Editing an antibody Fv against a Flavobacteriales DUF2262 protein

The starting design was an antibody Fv modelled against a DUF2262 domain-containing protein from Flavobacteriales, with its heavy chain across the target's strands and its light chain beside an exposed loop and the C-terminus. The target sequence may be one domain of the protein. All structures and effects on binding described here were computed, and none was measured.

Target: MKTKRNKHQVLTKFGEILFEEYEFQNEWIAKIPDDNYEISFIIENKIDWDLIKQIVEELIDKKKNLTEIAESVLIPFYKSIFNNEYQEREGYFELICIEIKKYDGNYENFKCEINLCFAIHSKTNFVMDPYATYSCTFLKEYYNYVLAKVEREI

Starting design: VH: QVQLQQSGPEVVKPGASVKMSCKASGYPFNYRYTHWVRQKPGQGLDWIGYISTNGRYMDYDEKFKGKATLTSDTSTSTAYMELSSLRSEDTAVYYCARPIERYFVLSGLAYWGQGTLVTVSS VL: DIVMTQSPDSLAVSLGERVTMNCKSSQSLFYEPDQINLLAWYQQKPGQSPKLLIYWASTRASGVPDRFSGSGSGTDFTLTISSVQAEDVAVYYCQQSNSGPTFGGGTKLEIK

Folding the sequences together gives this model.
């Protein structure tokens, strides 16, 4: 059994990002400079670090837009389960992970499955749902992001 | 596989403070909650509190508010607990533990450190 | 605070016997949004850290032998060991997580 984790540094336009191997080299995880979330790649084929760099740069660039779309559907989804607690406790969704899998393509045109995973908190730093996480799955095909799934995971 | 390594035993006098550590490995530290649990000699388990790996979200059992202070250092994957104003009844083993799922706060505690013995003697 | 009461305090059985132990909570542990009971069972062998056996009242944790099972709902829960082995000598704790977590007082299992 291998006891040493492999590391790979990726130089992006947002700075250097260190990826570390997790679980038999099928997942690579990086902490993003603001420390609020991770980016994770599930490797199904050979690693393509140039493509990973491109995907990471685009996702960091689009993070605000994607999280706003995700929150817009997660808020009513949460309310369907817990009614008025979101409003009464001043809830918000905090992005904790972006997971990328089924990625393919080349430098100019890639596709992938992007899972944005969130925790829900109050603005008074109370954890509003300690038993579950919330996620939105986007499909990136060429130039478009399509919201494909919304779920509460226990 | 998650591994939690705790700092070594402490022997201190009443009134002192101690700060102990819990270092996680086997996956990134950022999205895990670390719980702390006390076990006095020959007694059961007392939940102390939890802290998120980014140090922003925490909760304490009422009897440990003002006694325990939880902090976290994401750069070293290490959670800390400081116990203040120690008395002889604070002599115990202190465990760190983590939930079964990497993102959950309150679920079964599947991963446990080996414990840190704190002995408070005059 | 939710008070967790375990019984009996201790028991001694022969190898291969079926053992049951009980855990009662002062409030319901049924969590309606997920239709689960927020109760866990732990094993603590002498000189060791606790080990998670059961979560959500009846779900066995990974690597836990089939002889361990959990049942119950609401306020009454049971841990069962279908055929006790020598390595099962331990103290068993229940724990609720419907509020700030609290543990029961433990049930000590010994082999006659």
């Amino acid at each position: 059994m291998k006891t040493k984790r492999n590391k790979h540094q990726v130089l992006t336009k947002f700075g250097e990002i260190l990826f570390e191997e997790y679980e038999f080299q099928n997942e690579w995880i990086a902490k993003i400079p603001d420390d609020n979330y991770e980016i994770s790649f599930i490797i199904e084929n050979k690693i393509d670090w140039d493509l990973i760099k491109q995907i990471v740069e685009e996702l960091i660039d689009k993070k605000k837009n994607l999280t706003e779309i995700a929150e817009s559907v997660l808020i009513p989804f949460y309310k369907s389960i817990f009614n008025n607690e979101y409003q009464e406790r001043e809830g918000y969704f905090e992005l904790i992970c972006i997971e990328i899998k089924k990625y393919d393509g080349n430098y100019e045109n890639f596709k992938c499955e992007i899972n944005l995973c969130f925790a829900i908190h109050s603005k008074t730093n109370f954890v509003m749902d300690p038993y579950a996480t919330y996620s939105c799955t986007f499909l990136k095909e060429y130039y478009n992001y399509v919201l494909a799934k919304v779920e509460r995971e226990i | 596989q998650v591994q939690l390594q705790q700092s070594g035993p402490e022997v201190v006098k009443p009134g002192a403070s101690v700060k102990m550590s819990c270092k996680a490995s086997g996956y990134p530290f950022n999205y895990r909650y670390t719980h702390w649990v006390r076990q006095k000699p020959g007694q059961g388990l007392d939940w102390i509190g939890y802290i998120s790996t980014n140090g922003r979200y925490m909760d304490y059992d009422e009897k440990f508010k003002g006694k325990a202070t939880l902090t976290s250092d994401t750069s070293t994957s290490t959670a800390y607990m400081e116990l203040s104003s120690l008395r002889s009844e604070d002599t115990a083993v202190y465990y760190c533990a983590r939930p079964i799922e990497r993102y959950f706060v309150l679920s079964g505690l599947a991963y446990w450190g080996q414990g840190t013995l704190v002995t408070v003697s005059s | 605070d939710i008070v967790m009461t375990q019984s009996p305090d201790s028991l001694a059985v022969s190898l291969g016997e079926r053992v049951t132990m009980n855990c009662k909570s002062s409030q319901s542990l049924f969590y309606e949004p997920d239709q689960i009971n927020l109760l866990a069972w732990y094993q603590q062998k002498p000189g060791q850290s606790p080990k998670l056996l059961i979560y959500w009242a009846s779900t066995r944790a990974s690597g836990v032998p089939d002889r361990f099972s959990g049942s119950g709902s609401g306020t009454d829960f049971t841990l069962t060991i279908s055929s006790v082995q020598a390595e099962d000598v331990a103290v068993y704790y229940c724990q609720q997580s419907n509020s700030g977590p609290t543990f029961g007082g433990g049930t000590k299992l010994e082999i006659k």

Numbering runs sequentially along each chain and follows no antibody scheme. At the start, heavy Tyr103 to Leu106 in CDR-H3 covered target Ile96, Cys97 and the loop around Pro130 and Tyr131, which the light chain approached as well. Salt bridges joined heavy Arg56 to target Glu94, heavy Arg102 to target Glu27, and light Asp34 to target Arg152. Each round edited the incumbent, the best design so far, and was compared with it.

Round 1 combined heavy Asn30Thr/light Asn98Leu. The heavy asparagine, in CDR-H1, lay against target Lys31 and Glu38, while the light one, in CDR-L3, only grazed target Tyr131. Predicted affinity rose, and the pair became the incumbent. Heavy Thr30 kept the contact with Glu38, and light Leu98 hydrogen-bonded to Tyr131 through its backbone. Firmer anchoring of that tyrosine may have helped, but neither edit was tested alone.

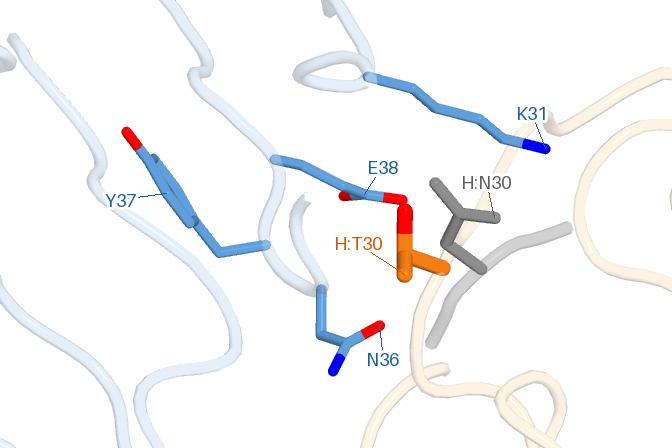
Heavy Asn30Thr near target Lys31 and Glu38, with the old side chain in gray, the new one in orange and target residues in blue. Each close-up shows one of several predicted models, with close polar atoms joined by dashes; the text follows the consensus of the predictions, so the two can differ.

Round 2 tried heavy Tyr103Asn, removing a CDR-H3 ring that rested on target Ile96, Cys97 and Thr133. The variant was expected to be a weaker binder and was set aside. The asparagine hydrogen-bonded to the backbone of target Tyr131 and Ala132, while heavy Arg102 lost its bridge to target Glu27 and heavy Phe104 left target Thr133. The new polar bonds apparently could not repay the loss of a broad ring over a largely nonpolar patch.

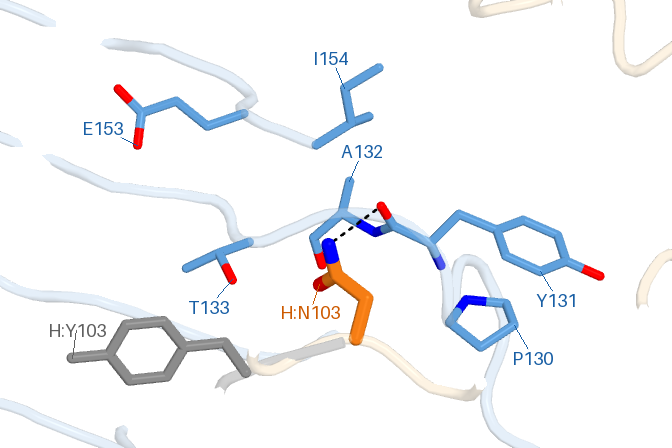
Heavy Tyr103Asn with target Tyr131, Ala132 and Thr133.

In round 3, heavy Arg102Trp replaced a CDR-H3 arginine that, in the incumbent, formed salt bridges with target Glu27, Glu38 and Glu99. Predicted affinity fell sharply, and the edit was dropped. The variant could not be placed reliably on the target. A bulky, neutral indole is probably a poor substitute for a flexible cation among carboxylates.

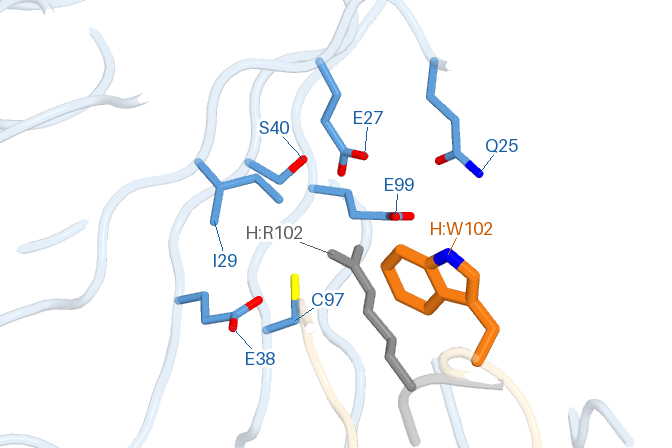
Heavy Arg102Trp with target Glu27, Glu38 and Glu99.

Heavy Val105Met followed in round 4. This CDR-H3 valine sat against target Val127 and Pro130 and shared a backbone hydrogen bond with the latter. The edit was rejected after a steep fall in predicted affinity. No dependable binding geometry emerged, perhaps because methionine, though nonpolar, was too long for the space.

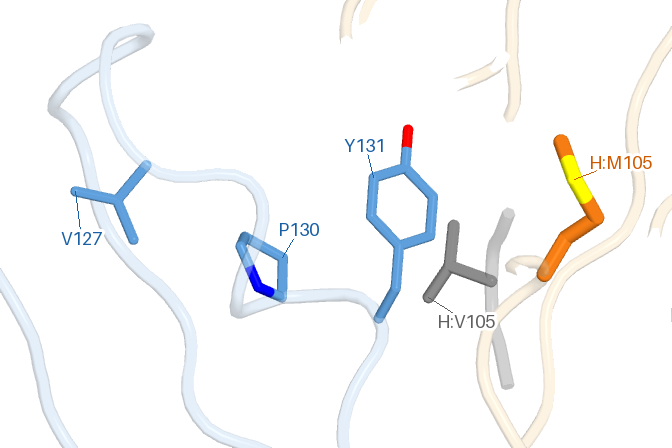
Heavy Val105Met with target Val127, Pro130 and Tyr131.

Round 5 made light Leu98Ile, where the leucine's backbone bonded to target Tyr131. Predicted affinity was essentially unchanged, so leucine stayed. Isoleucine made the same bond, as one might expect of a main-chain contact. Heavy Arg102 lost target Glu27 and heavy Tyr103 lost target Cys97, without evident cost.

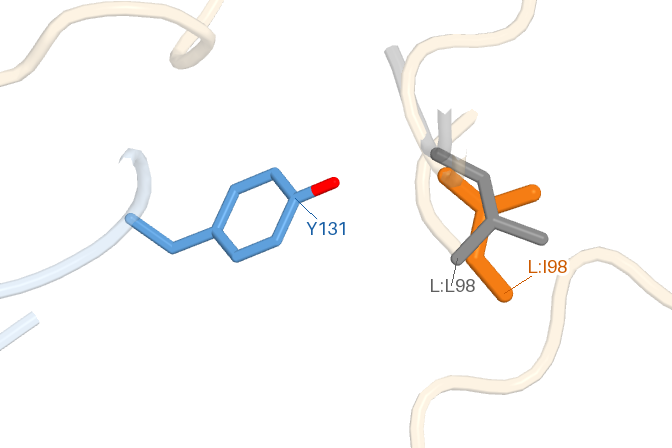
Light Leu98Ile beside target Tyr131.

Round 6 paired heavy Pro28Ile/Met58Leu. The CDR-H1 proline touched target Tyr22, and the CDR-H2 methionine made a backbone-to-backbone hydrogen bond with target Asn125. This design was expected to be a much weaker binder and went no further. Its position on the target was uncertain. Removing proline may have loosened CDR-H1, or leucine may have shifted CDR-H2, and the two effects could not be separated.

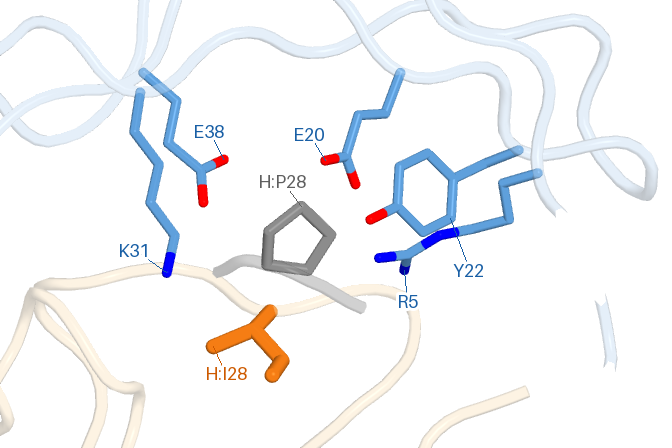
Heavy Pro28Ile with target Arg5, Glu20 and Tyr22.

Round 7 introduced heavy Asn54Pro in CDR-H2, where the asparagine touched target Asn36 and hydrogen-bonded to target Glu94. Predicted affinity fell a long way, leaving the incumbent in place. The complex could not be modelled with confidence. Proline has no hydrogen-bond donor to offer the glutamate, and its ring may also have distorted the loop.

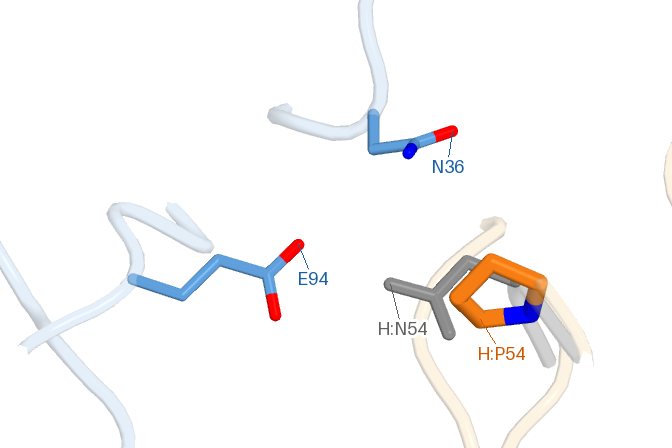
Heavy Asn54Pro with target Asn36 and Glu94.

Round 8 returned to the valine against target Val127 and Pro130 with heavy Val105Ser. The result, expected to be a far weaker binder, was discarded. Serine left both residues and only brushed target Tyr131. Heavy Leu106 also lost its backbone bond to target Pro130, although light Tyr31 gained a hydrogen bond to target Asp129. A small polar side chain probably offered too little nonpolar surface to keep CDR-H3 seated.

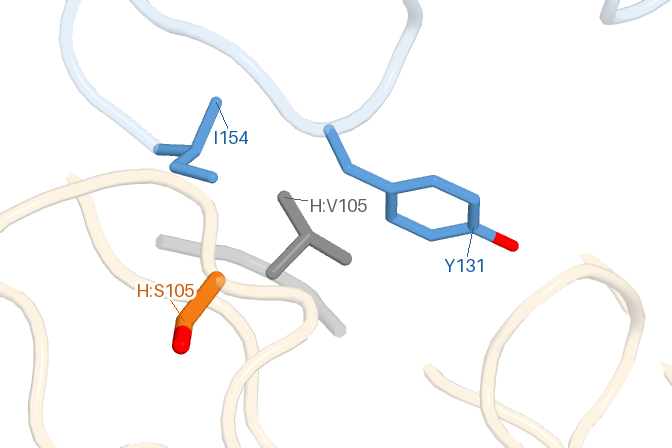
Heavy Val105Ser with target Tyr131 and Ile154.

Round 9 tested heavy Tyr31Leu in CDR-H1. The tyrosine lay against target Asn36, Glu94 and Ile96, hydrogen-bonding to Glu94 and to the backbone of Asn36. A large fall in predicted affinity ruled the edit out. No trustworthy arrangement of the complex was found. Leucine kept nonpolar character but presumably lacked the ring's reach and the hydroxyl's bonding.

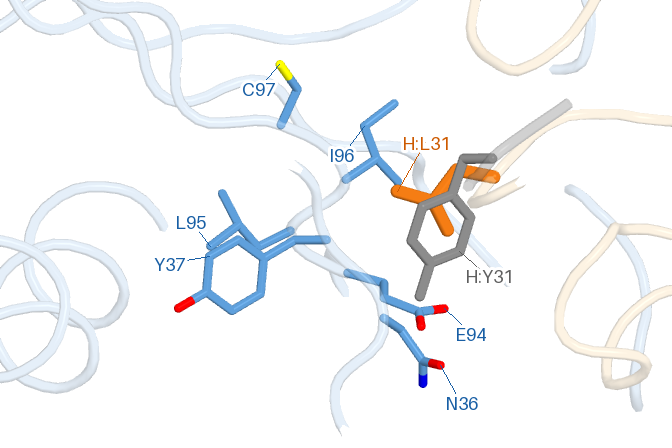
Heavy Tyr31Leu with target Asn36, Glu94 and Ile96.

In round 10, heavy Tyr31Asp altered the same tyrosine and its contacts with target Asn36, Glu94 and Ile96. This too was expected to be a much weaker binder, and tyrosine was retained. Again the placement was unreliable. A carboxylate could repel Glu94, but since neutral leucine also fared badly, loss of the tyrosine itself was the simpler explanation.

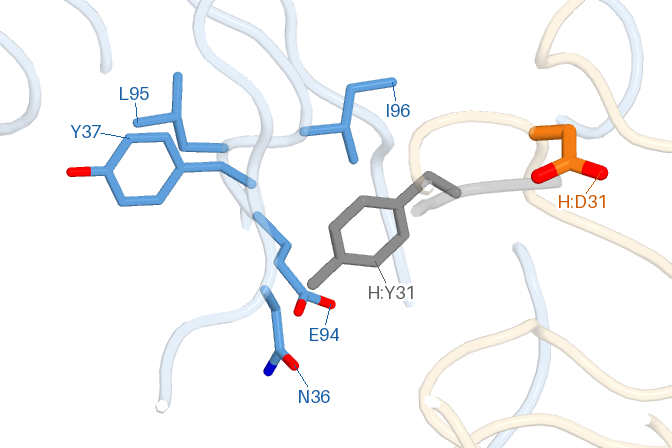
Heavy Tyr31Asp with target Asn36, Glu94 and Ile96.

Round 11 made heavy Phe104Leu in CDR-H3. The phenylalanine spanned target Tyr131, Ala132 and Thr133 and reached Glu153 and Ile154 at the C-terminus. The variant was expected to be a stronger binder and took over as the incumbent. Leucine touched only Tyr131 and Ala132, and heavy Tyr103 lost its contact with Thr133. The contacts did not explain the gain, though a less bulky side chain may have fitted more easily.

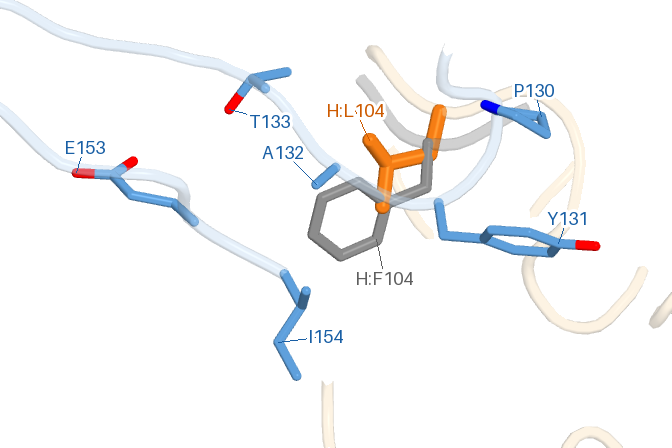
Heavy Phe104Leu with target Tyr131, Ala132, Thr133, Glu153 and Ile154.

Round 12 tried heavy Val105Pro, at the valine that touched target Val127 and Pro130 and bonded to the Pro130 backbone. Predicted affinity rose, and the edit was carried forward. Proline kept both nonpolar contacts but, lacking an amide hydrogen, gave up the bond. Heavy Pro28 gained target Ile29 and heavy Leu104 gained target Thr133, while heavy Tyr50 left target Val127. Set beside methionine and serine, this suggested a site suited to compact nonpolar residues, with proline perhaps also holding CDR-H3 in a useful shape.

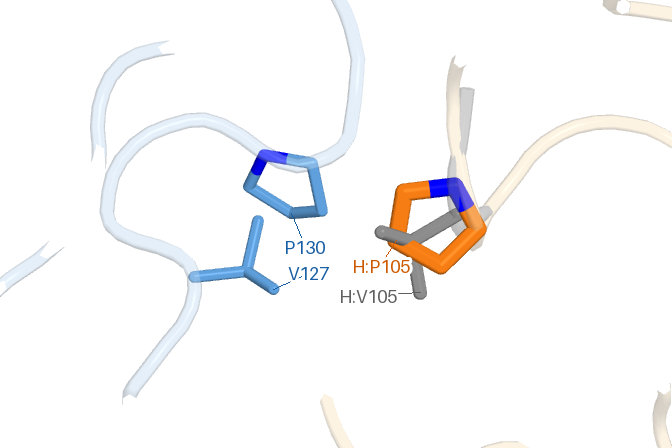
Heavy Val105Pro with target Val127 and Pro130.

Round 13 combined heavy Leu104Lys/light Ser99Asn. The leucine by then lay along target Pro130 to Thr133, and the CDR-L3 serine had only a glancing contact with target Tyr131. Predicted affinity held about level, and neither edit was adopted. Lysine ran along Tyr131 to Thr133 and hydrogen-bonded to the backbone of target Ile154, while the asparagine found no lasting partner. In CDR-H1, heavy Pro28 left target Ile29, and heavy Thr30 and Arg32 lost hydrogen bonds to target Glu38 and Asn36, respectively. Gains and losses may have cancelled.

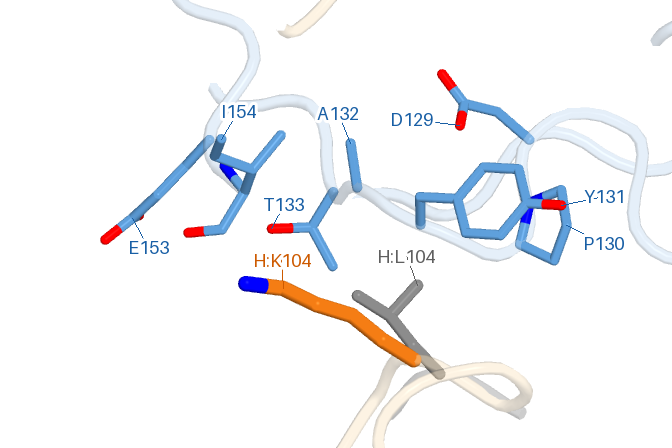
Heavy Leu104Lys with target Tyr131, Ala132, Thr133 and Ile154.

Round 14 made light Tyr31Asp, replacing a CDR-L1 ring that leaned on target Tyr131. Predicted affinity fell heavily, so the incumbent stood. The variant had no well-defined position on the target. Aspartate removed an aromatic contact and probably brought negative charge close to target Asp129.

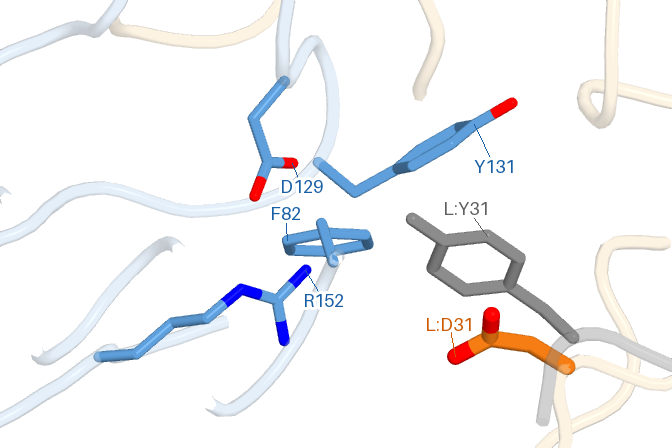
Light Tyr31Asp with target Phe82, Asp129, Tyr131 and Arg152.

In round 15, heavy Leu106Tyr changed the CDR-H3 leucine that nestled against target Pro130 and Tyr131 and bonded to the Pro130 backbone. It was expected to be a far weaker binder and was not kept. Tyrosine touched the same residues, but the backbone bond was gone, as was the contact of heavy Pro28 with target Ile29. The larger ring may have pushed the main chains apart.

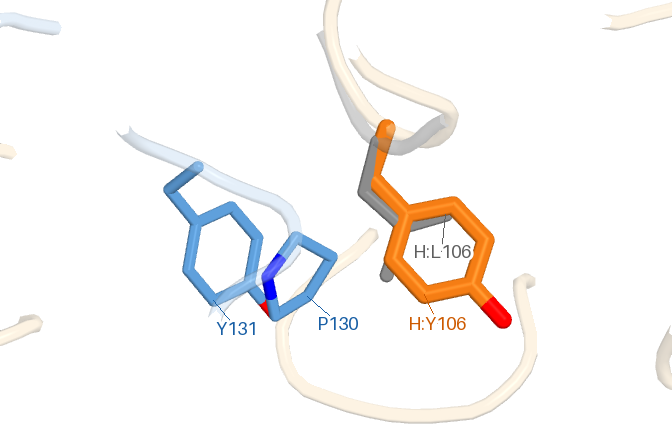
Heavy Leu106Tyr with target Pro130 and Tyr131.

Round 16 tested heavy Glu101Arg/Leu104Lys, both in CDR-H3. The glutamate had no consistent target partner, and the leucine lined target Pro130 to Thr133. Predicted affinity hardly moved, and the incumbent remained. Both new residues hydrogen-bonded to the backbone of target Ile154, and heavy Tyr103 gained target Glu38 as heavy Thr30 lost its bond there. Bonds to an exposed chain end may add little, since water competes for them.

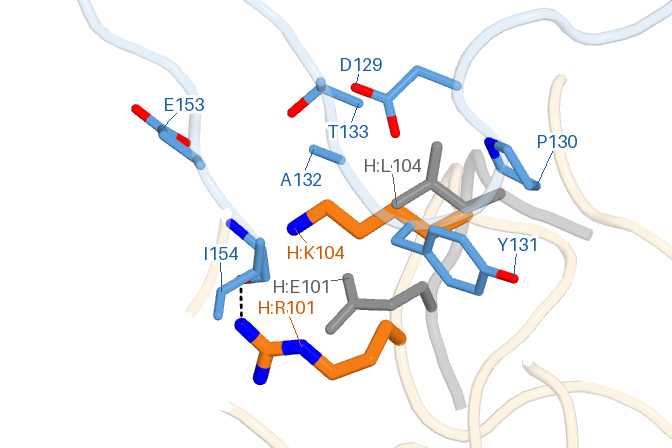
Heavy Glu101Arg/Leu104Lys with target Tyr131, Glu153 and Ile154.

The best design overall came from round 12 and carried heavy Asn30Thr/Phe104Leu/Val105Pro and light Asn98Leu. It was expected to be a much stronger binder than the start, and its interface was modelled with confidence.

Final design: VH: QVQLQQSGPEVVKPGASVKMSCKASGYPFTYRYTHWVRQKPGQGLDWIGYISTNGRYMDYDEKFKGKATLTSDTSTSTAYMELSSLRSEDTAVYYCARPIERYLPLSGLAYWGQGTLVTVSS VL: DIVMTQSPDSLAVSLGERVTMNCKSSQSLFYEPDQINLLAWYQQKPGQSPKLLIYWASTRASGVPDRFSGSGSGTDFTLTISSVQAEDVAVYYCQQSLSGPTFGGGTKLEIK

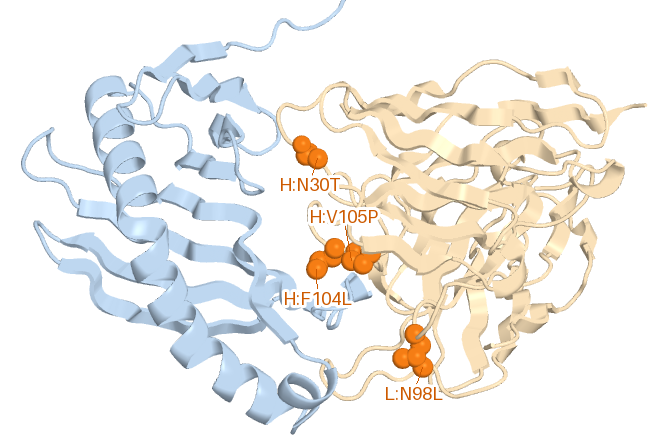
The whole final complex, with the target in pale blue, the binder in pale orange and side chains that differ from the start as orange spheres.

The predictions favored a close fit around target Pro130 and Tyr131: leucine over phenylalanine at heavy 104, compact nonpolar proline at heavy 105, and leucine at heavy 106 with its backbone bond intact. On the other side of Tyr131, they favored tyrosine at light 31, while leucine and isoleucine served about equally at light 98. Along the strands, they favored heavy Tyr103 over target Ile96 and Cys97, positively charged heavy Arg102 by the acidic patch around target Glu27, and heavy Tyr31 and Asn54, both able to donate hydrogen bonds to target Glu94. Heavy Thr30 was supported only as part of a pair, and heavy Tyr57 and light Asp34 held polar contacts in the final design but were never edited. The changes to avoid were long or small polar residues at heavy 105, a bulky ring at heavy 102 or 106, proline at heavy 54, the heavy Pro28Ile/Met58Leu pair, and shrinking the tyrosines at heavy 31, heavy 103 or light 31. Designs that added positive charge toward the target's C-terminus brought no predicted gain.